The target was an Lsr2 dimerization domain-containing protein from Actinoallomurus.

Target sequence: MATKTIKIDDIDGRDGDDVAKRDFELGGLMYTIDLGDANFAKLQEILDQLAPFMQSAVKAKQAGRARKNTSDTPAGA

Starting antibody Fv, numbered sequentially along each chain: VH: QVQLVESGGGSVQPGRSLRLSCEASGFDIEYYAMHWVRQPPGKGLEWVSSISALSGRTAYADSVKGRFTISRDNARNSLYLQMNSLRLEDTAFYYCAKFYLGLVADSNNFDYWGQGTLVTVSS VL: QSVLTQPPSASGTPGQRVTISCSGSSSNIGGYYVYWYQQLPGTAPKLLIYRNDQRPSGVPDRFSGSRSGTSASLAISGLRSEDEADYYCAALDVSGSPVAVFGTGTKVTVL

Here is the predicted structure of the unmutated complex.
């Protein structure tokens, strides 16, 4: 008996040849998710639009208090 | 097999216009940011313009703002660059490219580049 | 608009290690991944390193990348004649709307 592995989009449950493992980083942590092309494009746009806010938020935090208690803070590897 | 093929390059006088085309095969450009990157002969790579996937947000290098327009036609799987008011300094090879430099990556992480089309602006 | 600065040239003899620096800012390399491209003479650029230090399939392990602070480095160990090419770093820049930025380029010569 043969078996077949089918990848499923983790957001909408669709299977398809376009479903692939996608990696993303947020808050210094790496995440893995299976997405088809459409949901992959959505994730890219969300993270791109978020980037300027993340840049500004880091600067504002330094003005208030030292960051010694924030061990996993910066975006980017 | 993925392929990007640019066309529409040529020689023109300053002030004239050209329209570059890039036809993609082997993937759907609809779901990817697409770019134009140019390279003057013997010089380095210069990003020119990008268009995002779903929303179609565009961005331009300062040197081309107001003169160049990026667009895509998802039904034809094609990317375009309308170049108006061309200047001598626009002389370059123009590459069509698929890449993404942000915080999300395909686990396969393939970039695709065309072979470029030459635009020469001379009097 | 931001620019990534690279030395214009680097050279070595076969078997040597060559390194190429890439200097940026907090709006690009300081917060985001660095990518490296190899451009052999007469060809389109080819992705060499992604996400700071990862190699695509088919790229030899003698190519390595690193990032520290607002700077990045590409190292070529065991230099070979086929490594003679132009090398570019690239990153996302978020000083305004997110856009791509390339380095000024480094010509590597094998002596």
């Amino acid at each position: 008996m043969a078996t077949k592995t089918i990848k499923i989009d983790d957001i909408d449950g669709r299977d398809g040849d376009d479903v692939a493992k996608r990696d993303f980083e947020l808050g210094g942590l790496m995440y893995t998710i299976d997405l088809g092309d459409a949901n992959f494009a959505k994730l890219q746009e969300i993270l791109d639009q978020l980037a300027p806010f993340m840049q500004s938020a880091v600067k504002a935090k330094q003005a208030g208090r030292a960051r010694k208690n924030t061990s996993d803070t910066p975006a980017g590897a | 097999q993925v392929q990007l093929v640019e066309s529409g390059g040529g020689s023109v006088q300053p002030g004239r216009s050209l329209r570059l085309s890039c036809e993609a095969s082997g993937f759907d450009i609809e779901y990817y940011a697409m770019h134009w990157v140019r390279q003057p002969p013997g010089k380095g790579l210069e990003w020119v313009s990008s268009i995002s996937a779903l929303s179609g947000r565009t961005a331009y290098a300062d040197s081309v703002k107001g003169r160049f327009t990026i667009s895509r036609d998802n039904a034809r799987n094609s990317l375009y660059l309308q170049m108006n008011s061309l200047r001598l300094e626009d002389t370059a090879f123009y590459y069509c490219a698929k890449f993404y430099l942000g915080l999300v990556a395909d686990s396969n992480n393939f970039d695709y580049w065309g072979q470029g089309t030459l635009v020469t602006v001379s009097s | 608009q931001s620019v990534l600065t690279q030395p214009p040239s680097a050279s070595g003899t076969p078997g040597q290690r060559v390194t190429i620096s890439c200097s940026g800012s907090s709006s690009n390399i300081g917060g985001y991944y660095v990518y490296w491209y190899q451009q052999l003479p007469g060809t389109a650029p080819k992705l060499l390193i992604y996400r700071n230090d990862q190699r695509p399939s088919g790229v030899p392990d003698r190519f390595s990348g690193s990032r520290s602070g607002t700077s990045a480095s590409l190292a070529i160990s065991g230099l070979r004649s086929e490594d003679e090419a132009d090398y570019y770093c690239a990153a996302l820049d978020v000083s305004g709307s997110p856009v791509a930025v390339f380095g000024t380029g480094t010509k590597v010569t094998v002596l």

All structures and changes in binding described here were computed, not measured.

## Variant 1: light 26, 52 and 98

In light Ser26→Leu/Asn52→Leu/Pro98→His, Ser26 had hydrogen-bonded through its backbone to target Gln55, Asn52 had no lasting contact, and Pro98 had rested on target Pro52. The variant's predicted interaction matched that of the reference, the starting design. Leu26 kept the backbone bond, which needs no particular side chain, Leu52 stayed unengaged, and His98 lay against target Asp48. Heavy Ser52 lost its bond to target Glu45.

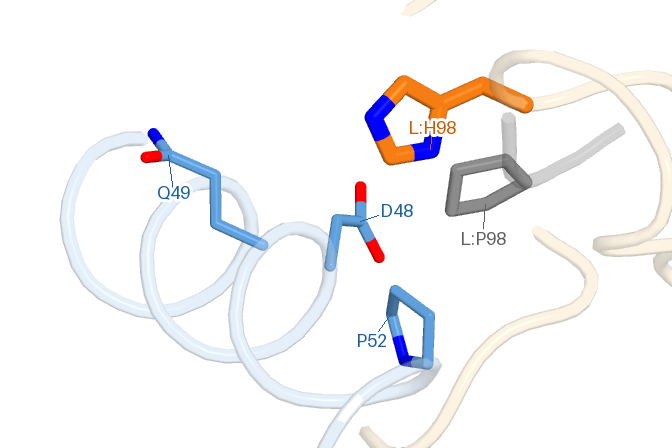
Light Pro98→His, old side chain gray and new orange, with target Asp48, Gln49 and Pro52 in blue. These views use one predicted model apiece and draw its polar contacts as dashes; only those that persist from model to model count as bonds in the text.

## Variant 2: heavy 105 and 106, light 96

Heavy Ala105→Gly/Asp106→Gln came with light Gly96→Leu. Ala105 had paired backbones with target Asp23, Asp106 had contacted target Phe40 and formed a salt bridge with Arg22, and Gly96 had no stable contact. The change was predicted to be neutral. Gly105 preserved the pairing, Gln106 only grazed Asp23, and Leu96 found no partner. The salt bridge appeared dispensable here.

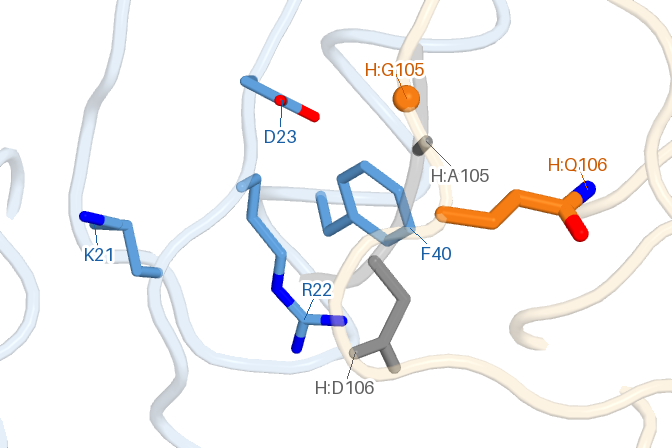
Heavy Asp106→Gln/Ala105→Gly with target Lys21, Arg22, Asp23 and Phe40.

## Variant 3: light 27 and 32

Light Ser27→Thr/Tyr32→Leu replaced a serine brushing target Gln55 and a tyrosine that lay against target Ala51 and hydrogen-bonded to its backbone. Judged against the reference, predicted binding was unchanged. Neither new residue held a contact, suggesting that this edge contributed little.

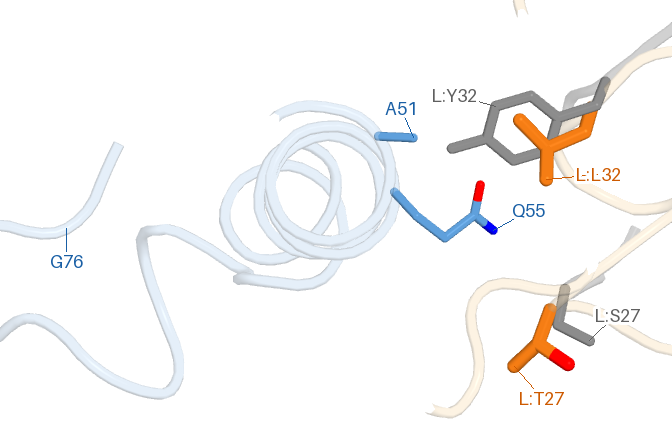
Light Tyr32→Leu/Ser27→Thr with target Ala51, Gln55 and Gly76.

## Variant 4: heavy 103, 104 and 107

Heavy Leu103→Val/Val104→Met/Ser107→Asp altered CDR-H3. Leu103 had paired backbones with target Glu25, and Ser107 had bonded to the backbone of target Lys21. Val104 had occupied a largely hydrophobic patch of target Phe24, Phe40, Leu43, Gln44 and Leu47.

Modelling suggested unchanged binding. Flexible, nonpolar Met104 covered the same patch, Val103 traded the pairing for contact with Leu47, and Asp107 sat near the like-charged target Asp23. Heavy Leu54 gained a backbone bond to target Glu45, so gains and losses may have cancelled.

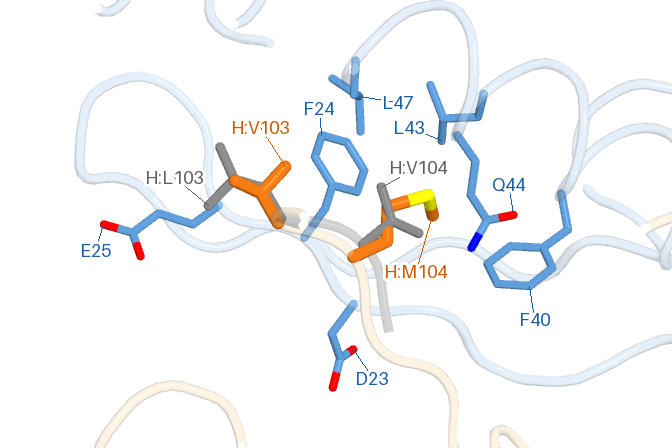
Heavy Val104→Met/Leu103→Val with target Phe24, Glu25, Phe40, Leu43 and Leu47.

## Variant 5: heavy 31 and 104

Heavy Tyr31→Ser/Val104→Thr removed a ring lying on target Asp37 and Ala38 and the valine in the hydrophobic patch. The predicted interaction was weaker than the reference's, with no reliable binding geometry. Burying threonine's hydroxyl among nonpolar residues may have been costly, though the lost ring could also have been responsible.

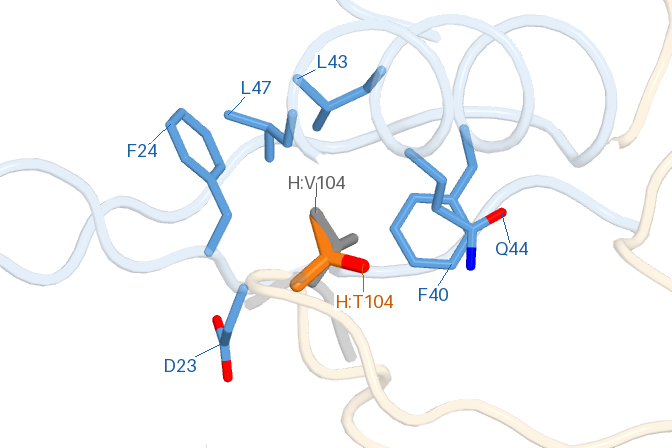
Heavy Val104→Thr with target Phe24, Phe40, Leu43, Gln44 and Leu47.

## Variant 6: heavy 31, light 96

Heavy Tyr31→Phe, at the contact with target Asp37 and Ala38, accompanied light Gly96→Arg at an unengaged position. The change was neutral for predicted binding. Phe31 kept both contacts and reached target Ala41, so the hydroxyl seemed unnecessary. Arg96 skimmed target Pro52, and heavy Ser52 lost its bond to target Glu45.

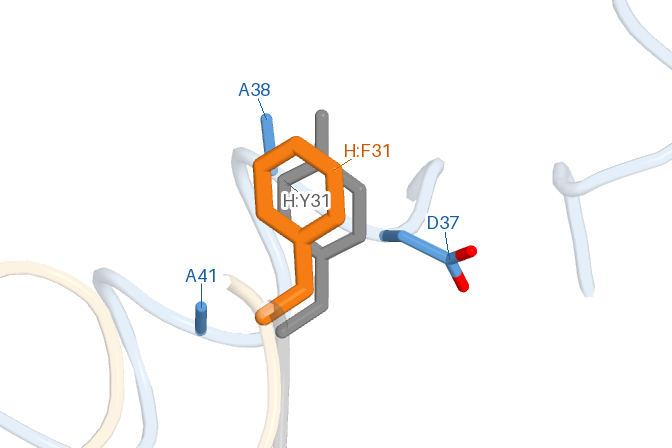
Heavy Tyr31→Phe with target Asp37, Ala38 and Ala41.

## Variant 7: heavy 32, 54 and 105

In heavy Tyr32→Asn/Leu54→Glu/Ala105→Phe, Tyr32 had grazed target Asp37 and Phe40, Leu54 had covered target Ala41 and Lys42, and Ala105 had paired backbones with target Asp23. Against the reference, these mutations conferred much better predicted binding, and the variant became the new reference.

Phe105 kept the pairing and laid its ring against Asp23 and target Met30. Asn32 had no lasting contact, Glu54 retained only Lys42, and light Pro98 gained target Asp48. Extra surface buried by the ring was a plausible cause, although Phe105 was not tested alone.

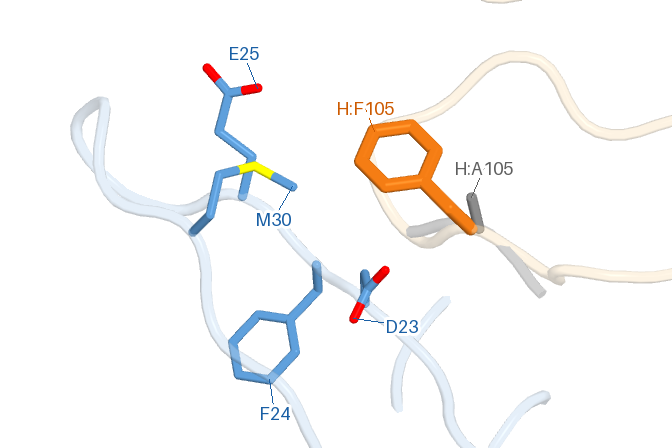
Heavy Ala105→Phe with target Asp23, Phe24, Glu25 and Met30.

## Variant 8: heavy 52 and 105, light 27

Heavy Ser52→Gly/Phe105→Leu came with light Ser27→Ile. Ser52 had bonded to target Glu45, Phe105 had engaged target Asp23 and Met30, and Ser27 had brushed target Gln55. Modelling suggested far poorer binding.

Gly52 lost the bond, while Ile27 remained marginal. Leu105 kept its predecessor's contacts and added target Phe24, but heavy Val104 lost Phe24, Leu43 and Leu47. That retreat from the patch probably outweighed small gains elsewhere.

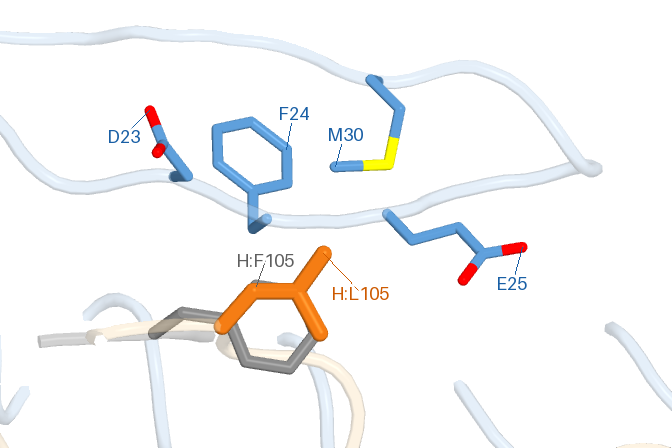
Heavy Phe105→Leu with target Asp23, Phe24, Glu25 and Met30.

## Variant 9: heavy 57 and 106, light 33

Heavy Arg57→Gly/Asp106→Arg came with light Tyr33→Lys. Arg57 and Asp106 had formed salt bridges with target Glu45 and Arg22 respectively, and Tyr33 had hydrogen-bonded to target Glu25. The predicted interaction was much weaker than the reference's, and no dependable complex emerged. Since neutral Gln106 had been tolerated, repulsion between Arg106 and Arg22 was a possible cause, as were the other two mutations.

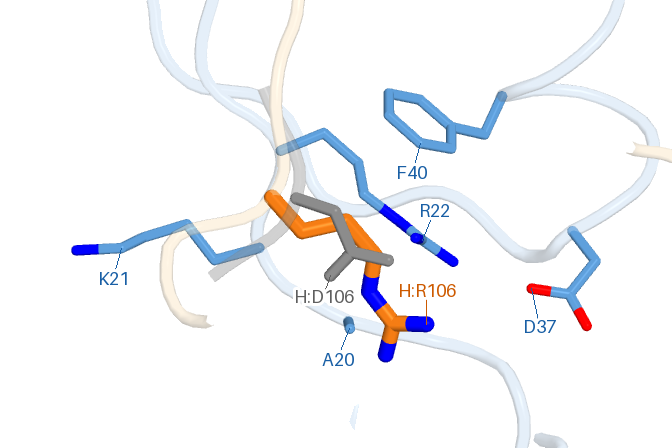
Heavy Asp106→Arg with target Lys21, Arg22, Asp37 and Phe40.

## Variant 10: heavy 53 and 54

Heavy Ala53→Pro/Glu54→Leu changed CDR-H2 residues touching target Ala41 and Lys42 respectively. The change helped predicted binding and was carried into the reference. Pro53 contacted Ala41 and target Glu45, and the restored Leu54 regained Ala41. Heavy Ser55 added a backbone bond to Glu45, and heavy Arg57 bonded to target Gln49. A stiffer, less polar loop may have fitted this helix better.

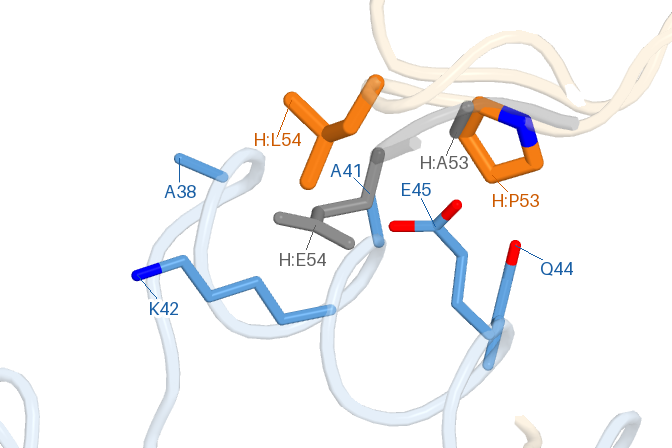
Heavy Glu54→Leu/Ala53→Pro with target Ala41, Lys42 and Glu45.

## Variant 11: heavy 100, 102 and 103

In heavy Tyr100→Thr/Gly102→Tyr/Leu103→Val, Tyr100 had touched target Gln44 and bonded to Asp48, Gly102 had grazed Asp48, and Leu103 had paired backbones with target Glu25. Judged against the reference, predicted binding was greatly diminished.

Thr100 disengaged, Tyr102 took over the Asp48 bond, and Val103 kept the pairing. However, the binder shifted, separating heavy Val104 from target Leu43 and breaking the bond from heavy Arg57 to target Gln49. A bulky ring replacing glycine may have unseated the loop.

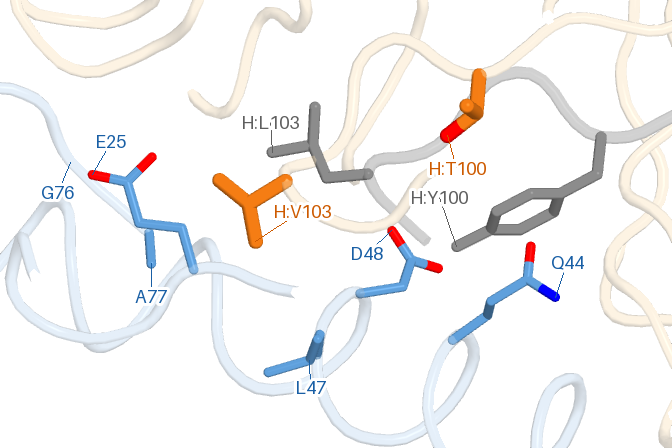
Heavy Leu103→Val/Tyr100→Thr with target Glu25, Gln44, Leu47 and Asp48.

## Variant 12: heavy 53, 103 and 104

Heavy Pro53→His/Leu103→Arg/Val104→Phe enlarged the residues facing, in turn, target Ala41 and Glu45, target Glu25, and the hydrophobic patch. Modelling suggested far poorer binding and could not place the binder with confidence. Rigid phenylalanine may not have fitted where methionine had, but any of the larger side chains could have crowded the interface.

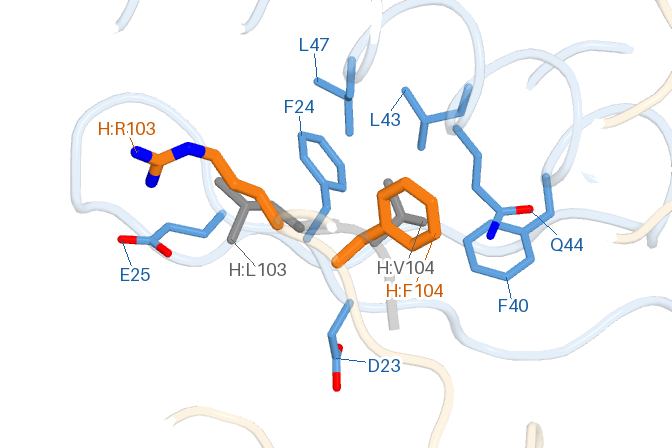
Heavy Val104→Phe/Leu103→Arg with target Phe24, Glu25, Phe40, Leu43 and Leu47.

## Variant 13: heavy 32 and 107, light 33

Heavy Asn32→Tyr/Ser107→Leu came with light Tyr33→Phe. Asn32 had been unengaged, Ser107 had grazed target Lys21, and Tyr33 had bonded to target Glu25. The predicted interaction was stronger than the reference's, and all three mutations were kept.

The restored Tyr32 met target Phe40, Leu107 lay along Lys21 and Asp23, and Phe33 covered Glu25 and target Met30. Heavy Tyr31 gained a backbone bond to target Gln44, and heavy Leu103 reached target Leu47. Broader nonpolar packing apparently outweighed the loss of hydrogen bonds at light 33 and heavy 52 and 57.

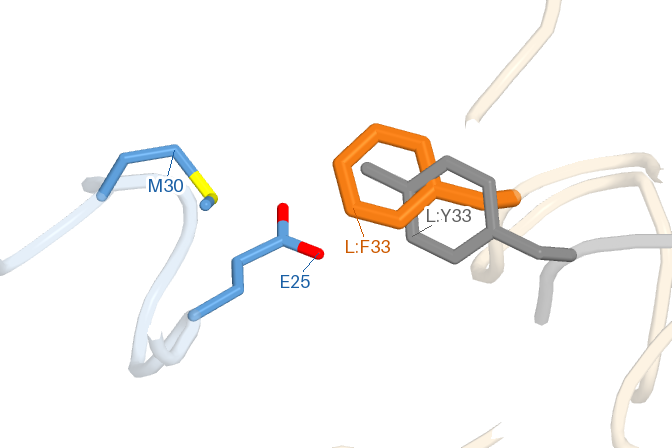
Light Tyr33→Phe with target Glu25 and Met30.

## Variant 14: heavy 54 and 108, light 33

Heavy Leu54→Pro/Asn108→Pro came with light Phe33→Leu. Leu54 had covered target Ala41 and Lys42, Asn108 had brushed target Ala20, and Phe33 had covered target Glu25 and Met30. The change badly hurt predicted binding.

Pro54 added target Glu45, but heavy Ser55 lost its backbone bond there. Pro108 made no lasting contact, heavy Leu107 left target Lys21, and Leu33 only skimmed Glu25. Despite new bonds from heavy Tyr100 and Leu103, the prolines may have distorted their loops while leucine underfilled the ring's place.

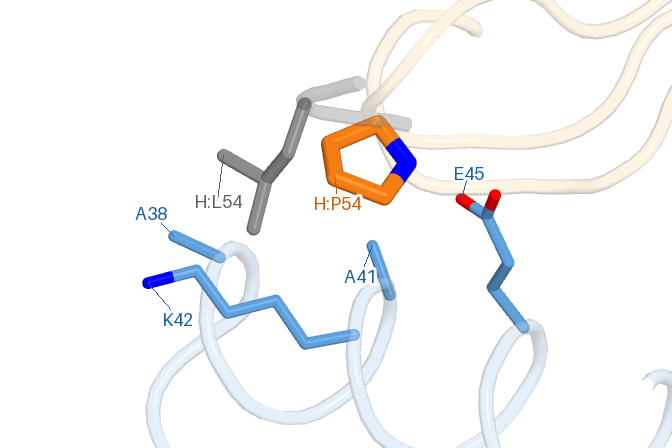
Heavy Leu54→Pro with target Ala38, Ala41, Lys42 and Glu45.

## Variant 15: heavy 31, 55 and 103

In heavy Tyr31→Lys/Ser55→Asp/Leu103→Thr, Tyr31 had engaged target Asp37, Ala38, Ala41 and Gln44, Ser55 had bonded to target Glu45, and Leu103 had touched target Leu47. Against the reference, predicted binding was sharply diminished, leaving the geometry uncertain. Asp55 would probably have repelled Glu45, and the other mutations gave up nonpolar surface.

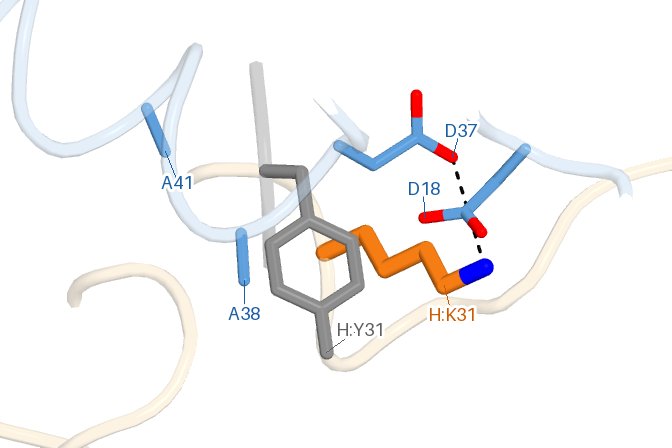
Heavy Tyr31→Lys with target Asp37, Ala38 and Ala41.

## Variant 16: heavy 32, 57 and 103

Heavy Tyr32→Gly/Arg57→Leu/Leu103→Val changed residues resting on target Phe40, Gln49 and Leu47 respectively. Modelling suggested much poorer binding. Gly32 and Leu57 disengaged, and heavy Tyr31 and Ser55 lost their backbone bonds to the target. Val103 kept Leu47 and paired with target Glu25, so the other two mutations were likelier causes.

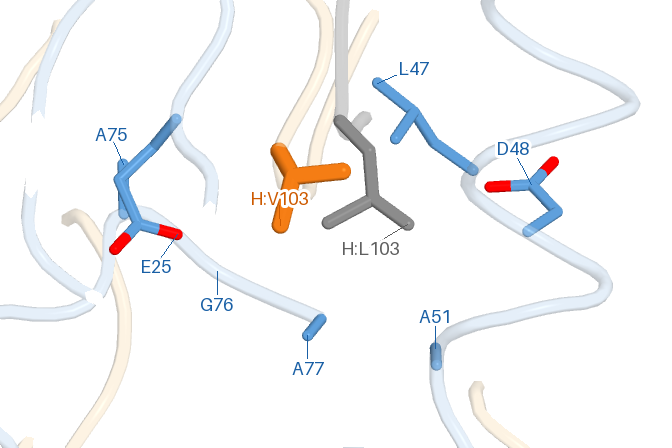
Heavy Leu103→Val with target Glu25, Leu47, Asp48 and Ala51.

## What the predictions favored

Variant 13 was the best design, with a confidently modelled interface and far better predicted binding than the start. Its net mutations were heavy Ala53→Pro/Ala105→Phe/Ser107→Leu and light Tyr33→Phe.

Final sequence: VH: QVQLVESGGGSVQPGRSLRLSCEASGFDIEYYAMHWVRQPPGKGLEWVSSISPLSGRTAYADSVKGRFTISRDNARNSLYLQMNSLRLEDTAFYYCAKFYLGLVFDLNNFDYWGQGTLVTVSS VL: QSVLTQPPSASGTPGQRVTISCSGSSSNIGGYFVYWYQQLPGTAPKLLIYRNDQRPSGVPDRFSGSRSGTSASLAISGLRSEDEADYYCAALDVSGSPVAVFGTGTKVTVL

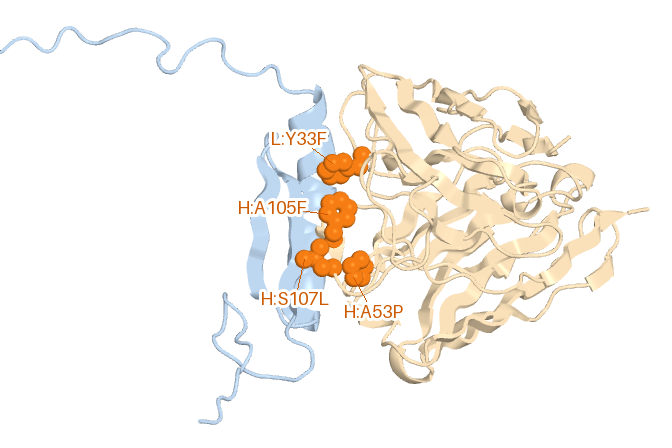
The final complex, with the target pale blue, the binder pale orange and side chains differing from the start as orange spheres.

Because mutations came in groups, individual preferences remained inferences. The predictions favored an aliphatic anchor, valine or methionine, at heavy 104 in the target's Phe24, Phe40, Leu43 and Leu47 patch. Along the neighboring strand, they favored heavy Phe105 pairing backbones with target Asp23, its ring and light Phe33 covering target Met30, and heavy Leu107 against target Lys21. On the target helix, they favored aromatics at heavy 31 and 32, nonpolar Pro53 and Leu54 over target Ala41, Ser55 bonding to target Glu45, and Arg57 beside target Gln49.

The light-chain edge near target Gln55 tolerated change without predicted gain. Choices to avoid, each seen only in poorer combinations, included threonine or phenylalanine at heavy 104, bulk at heavy 102, proline at heavy 54 or 108, loss of the ring at heavy 31 or light 33, and like charges facing target Arg22 or Glu45.